The target was an ASCH domain-containing protein from Bacillales.

Target sequence: MEHKMRLYDKPFQLMLAGTKTVEIRLNDEKRQAVQNGDTIQFTNLENADQSFKVEVLERVQFDSFQELLKYYDNEEIGVPEDYQLSQKLAEIYQIYSQAEELEYGAVSFRVKRIE

Starting minibinder: MSEKEKKFEESIKELQELAEKIEKKFGKEEAKKFPKFNLLRNFMELVKSGLVSKEGFGGKSYEELLNFIFSNSFGDPDFDEDEEELDEFLKEIQ

All structures and binding outcomes here were predicted by computation, and none came from an assay.

With K60F/D76P, the predicted affinity for the target rose above that of the starting design. Binder D76 had only grazed target R25 and Y96, whereas P76 nestled against target R6, L7, Y8 and L45. Binder F60 just reached target Q87. Proline plausibly stiffened its loop and added nonpolar packing, though neither swap was tested alone. This variant became the reference, the design on which further swaps were made.

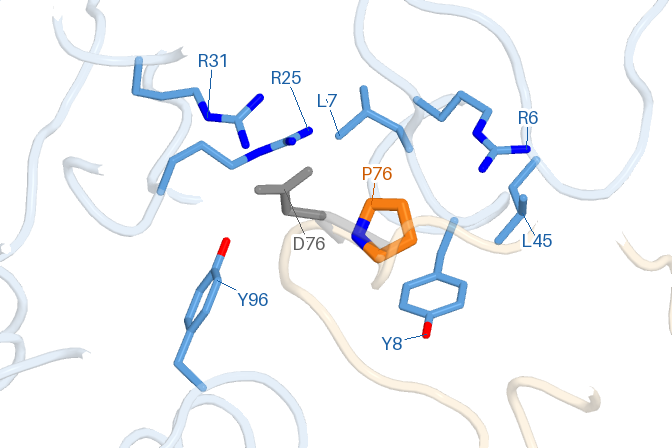
D76P, with the old side chain gray, the new one orange, and target residues including R6, L7, Y8 and L45 blue. The close-ups each come from a single predicted structure, whose polar contacts are dashed; the discussion ignores those that don't recur across predictions.

With L46F/S73R/F74M/F79D, the binder was predicted to rank far below the reference, which was kept. No reliable pose emerged. In the reference, binder S73 hydrogen-bonded to target E91, and binder F74 lay among the hydrophobic target residues I24, L69, V79 and I92. A long arginine and the loss of the aromatic ring may have spoiled that fit, but the other swaps could also have contributed.

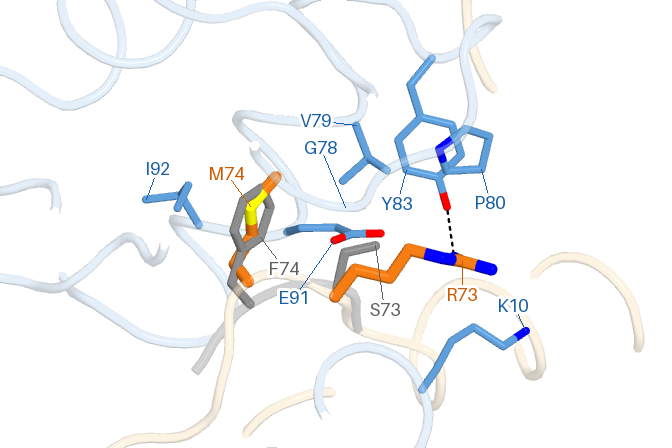
F74M and S73R near target V79, Y83, E91 and I92.

In the presence of F43T/L46V, modelled binding appeared greatly diminished, and the pair was dropped. From binder helix 3, F43 had rested on target Q94, and L46 on target A90 and Y93. The variant could not be placed with confidence, but shorter, beta-branched side chains would probably reach the target helix less well and suit their own helix poorly.

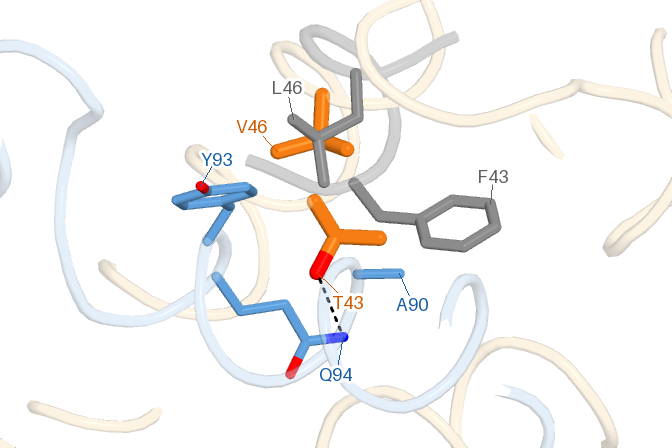
L46V and F43T beside target A90, Y93 and Q94.

Carrying F68Y/I69R, the computed complex appeared much less stable than the reference, which stayed. In binder helix 4, F68 had contacted target Y83, Q87, A90 and E91, while the I69 backbone hydrogen-bonded to target Q94. Adding a hydroxyl and a charge may have disturbed packing here, although the new pose was too uncertain to tell.

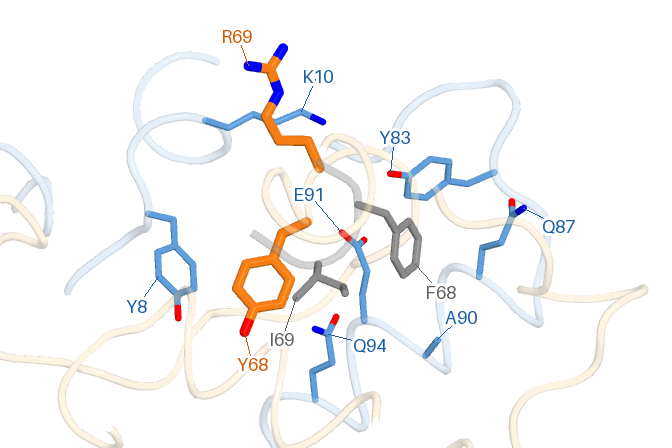
F68Y and I69R laid onto the earlier pose, with target Y83, Q87, A90, E91 and Q94.

For the binder carrying L39N, predicted association was strongly disfavored relative to the reference, and the variant was set aside. Binder L39, in helix 3, had leaned on target Y8 and Q94, with a backbone hydrogen bond to the latter. No dependable pose remained, suggesting that this version of the binder relied on leucine's nonpolar bulk.

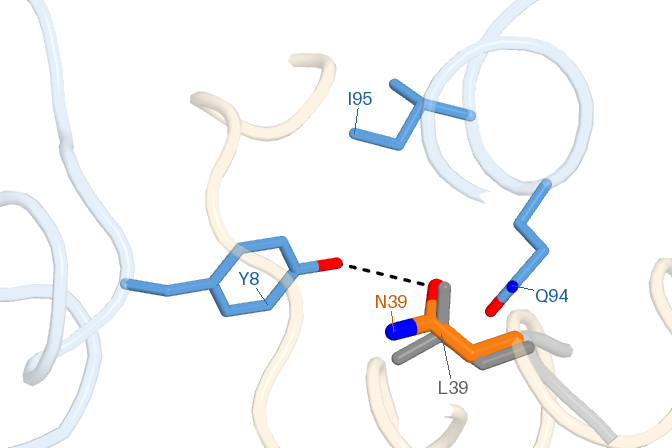
L39N beside target Y8, Q94 and I95.

Engagement of the target by the G56S/I69L variant was predicted to wane, so the reference stood. Binder G56 had only brushed target Q87, whereas S56 hydrogen-bonded to target S86 and, through its backbone, to Q87. Binder L69 kept the backbone bond to target Q94, but binder F68 lost its contact with target A90. That loss may have outweighed the new hydrogen bonds.

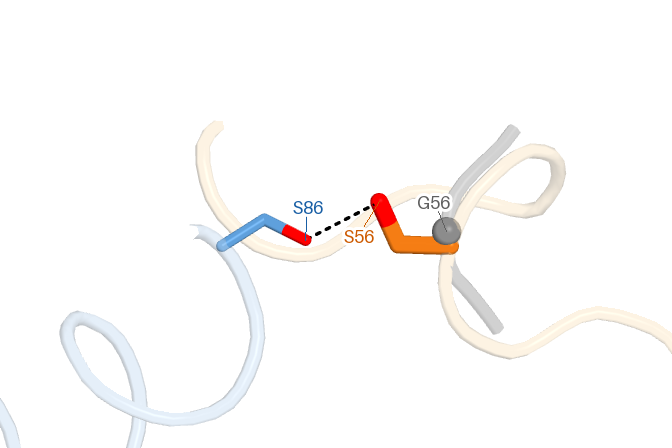
G56S next to target S86.

With L39F/G56Y/F60I/F74M, the computed affinity fell sharply, and none of the swaps was kept. Without a trustworthy pose, the cause could not be traced. F74M again removed the ring from the target's hydrophobic patch, which made it a suspect, but the packing of binder L39 against target Y8 and Q94 could also have suffered.

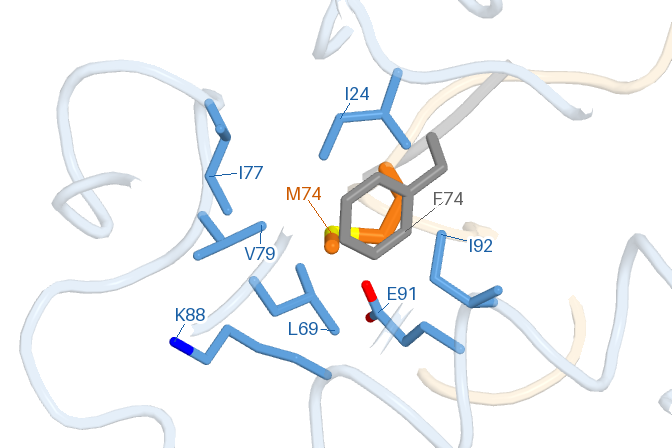
F74M among target I24, L69, I77, V79 and I92.

With N42S/S71Q, the binder was expected to rank far below the reference, and both swaps were discarded. Binder N42 had hydrogen-bonded to the backbone of target Q94, while binder S71 only skimmed target K10 and E91. Serine may have been too short to replace that asparagine, though the variant's placement was unresolved.

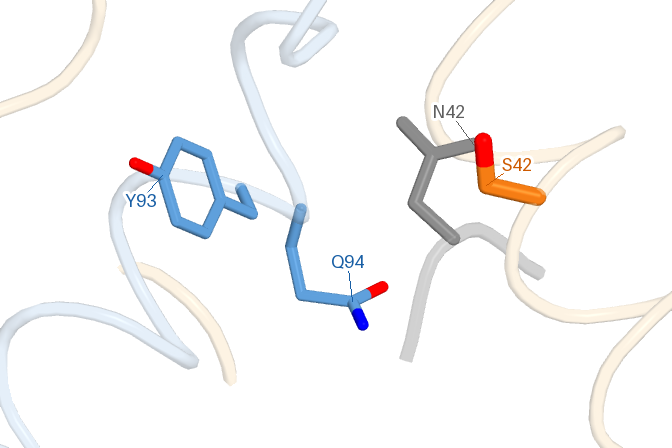
N42S beside target Y93 and Q94.

In the presence of L39N/K54E/E81Y/E83D, predicted binding appeared enhanced, and this variant became the reference. Binder N39 still touched target Q94 but gave up leucine's packing on target Y8, and the other swapped positions made no lasting target contact. Elsewhere, binder L51 met target Y93 and binder S71 hydrogen-bonded to target E91, while binder N72 lost contacts. Since L39N alone had fared so poorly, its effect apparently depended on the accompanying swaps, in a way the contacts did not explain.

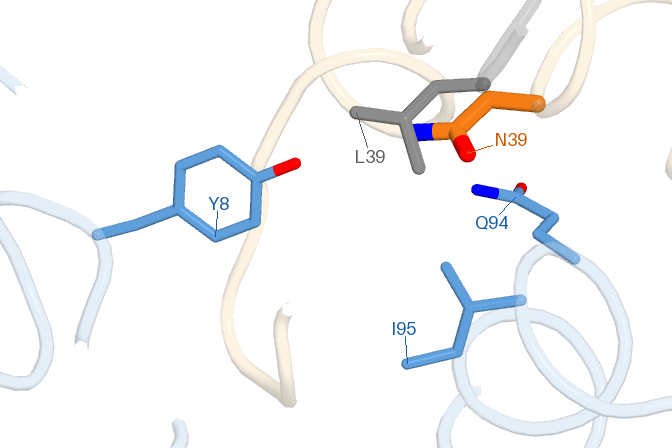
L39N with target Y8, Q94 and I95.

Carrying K24E, the modelled complex appeared more stable than the reference, and the swap was carried forward. Neither lysine nor glutamate at this site in binder helix 1 held any contact with the target. The backbone of binder P77 gained a hydrogen bond to target R6, and binder F74 parted from target I77. The effect was presumably indirect, perhaps through the binder's charge or fold.

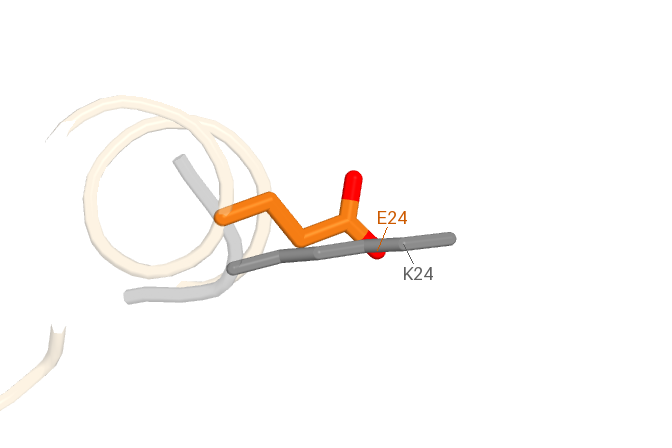
K24E, with no target residue close enough to be drawn.

For the binder carrying F68I/I69W/D78E/F79W, computed association was heavily disfavored, leaving the reference in place. The pose shifted. Binder I68 touched target E91 and Q94 but lacked phenylalanine's reach to target Y83, Q87 and A90, and binder W69 lost the backbone bond to target Q94. Binder E78 kept a salt bridge to target K30 but not R31. New packing of binder W79 against target K4, M5 and R6 apparently did not compensate.

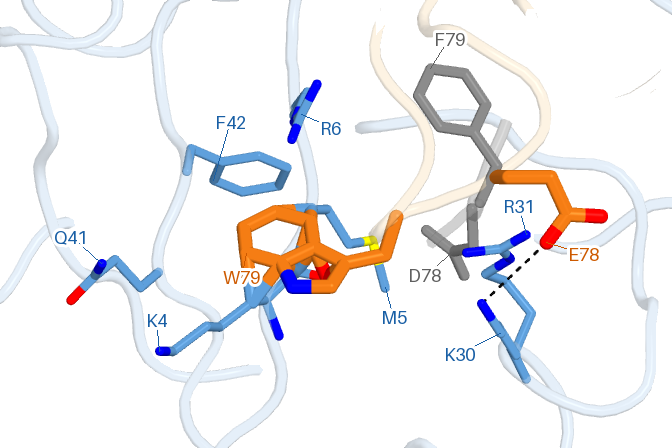
F79W and D78E near target K4, M5, R6, K30 and R31, with the old binder laid onto the new pose.

Engagement of the target by the K7I/F79T variant intensified in the prediction, making it the reference. Binder T79 traded phenylalanine's packing on target L45 for a side-chain hydrogen bond to target R6, while keeping the backbone bond. Binder I7, in helix 1, stayed clear of the target. In helix 3, binder P35 reached target L45, and binder N38 and N39 hydrogen-bonded to the target's I95 backbone and Y8 respectively, as some packing on target A90 and Q94 disappeared. A small hydroxyl side chain plausibly suited the arginine, but its contribution was not isolated.

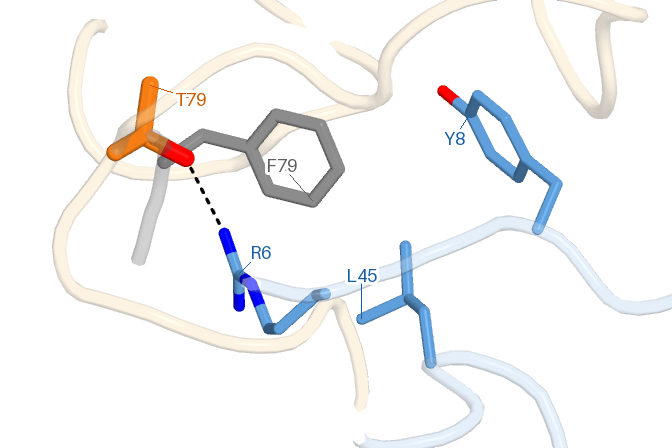
F79T beside target R6, Y8 and L45.

With N39L/S71G/N72Q/P76D, the expected affinity fell steeply, and the reference was retained. Binder D76 formed a salt bridge with target R6 but gave up proline's contacts with target L7, Y8 and L45. Binder L39 lost the hydrogen bond to target Y8, binder G71 the one to target E46, and binder Q72 no longer lay against target I95. The new charge pair seemed insufficient to offset these losses.

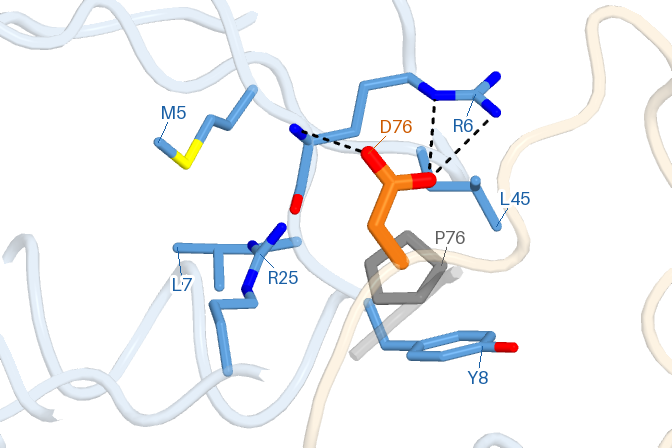
P76D near target R6, L7, Y8 and L45.

With N39Y/L65S, the binder was predicted to rank far below the reference, and neither swap was adopted. Binder Y39 replaced the hydrogen bond to target Y8 with packing against target Y8, Q94 and I95, while binder S65 preserved the backbone bond to target Q94. Binder N72 lost touch with target Y8, and binder S71 with target E46. Tyrosine may have crowded that loop, or serine may have weakened helix 4.

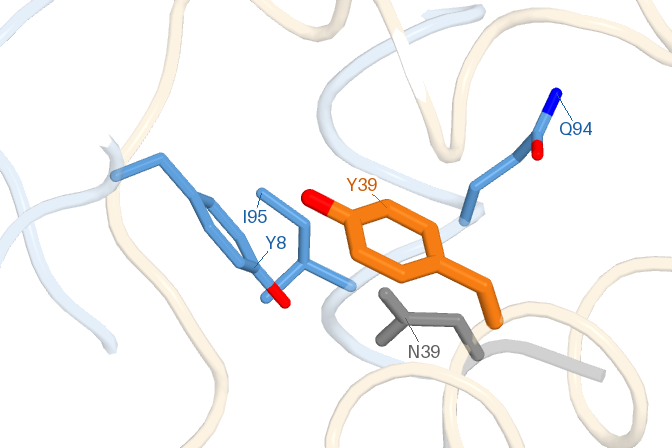
N39Y beside target Y8, Q94 and I95.

In the presence of N42K/L65P/N72F/S73T, computed binding appeared severely diminished, and the reference stayed. No credible pose was found. All the replaced residues had made hydrogen bonds to the target helix: binder N42 to target Q94 and I95, binder L65 to target Q94, and binder N72 and S73 to target E91. The swaps probably disrupted that network, and proline may also have distorted helix 4.

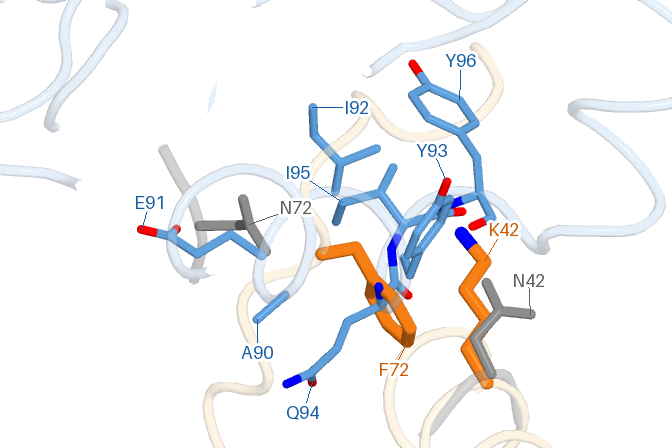
N42K and N72F laid onto the earlier pose, with target E91, Q94 and I95.

Carrying N39Y/L65T/D78Q/T79D, the predicted complex appeared far less stable than the reference, and the swaps were dropped. Binder Q78 lost the salt bridges to target K30 and R31, although binder D79 took them over and added one to target R25. Binder Y39 still hydrogen-bonded to target Y8, but binder T65 scarcely reached target Q94, and binder P35, N38 and S71 lost contacts. Moving the charge along the loop may have strained the interface, though the helix swaps could equally have been responsible.

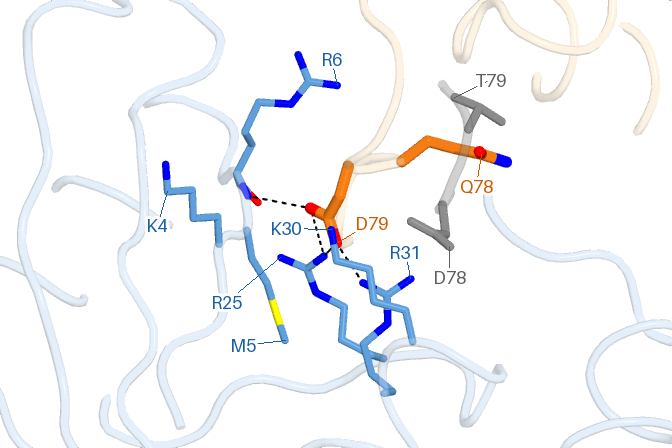
T79D and D78Q near target R6, R25, K30 and R31, with the old binder laid onto the new pose.

The best design overall carried K7I/K24E/L39N/K54E/K60F/D76P/F79T/E81Y/E83D. It was predicted to bind far better than the start, with a confidently modelled interface.

Final sequence: MSEKEKIFEESIKELQELAEKIEEKFGKEEAKKFPKFNNLRNFMELVKSGLVSEEGFGGFSYEELLNFIFSNSFGPPDTDYDDEELDEFLKEIQ

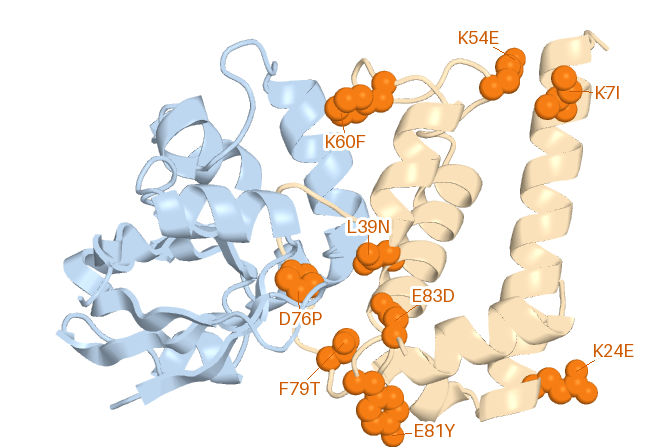
The whole final complex, with the target pale blue, the binder pale orange and side chains that differ from the start as orange spheres.

The predictions favored a binder that held the target helix from Q87 to I95 with both packing and hydrogen bonds. Binder L46, F57, F60 and F68 supplied the nonpolar bulk, while the compact polar residues N38, N42, N72 and S73 bonded to target E91, Q94 and I95. In the binder's loop, they favored aromatic F74 against target I24, V79 and I92, proline at 76 against target R6 to Y8, acidic D78 beside target K30 and R31, and small, polar T79 at target R6. Most of these preferences rested on combined swaps. Binder position 39 took leucine or asparagine depending on the rest of the sequence, and K24E showed that a site outside the interface could matter. The changes to avoid, all seen in variants predicted to bind much worse, were aromatics at binder position 39, shorter side chains at 42, 43 and 46, and replacement of L65, F68, N72, S73, F74 or D78.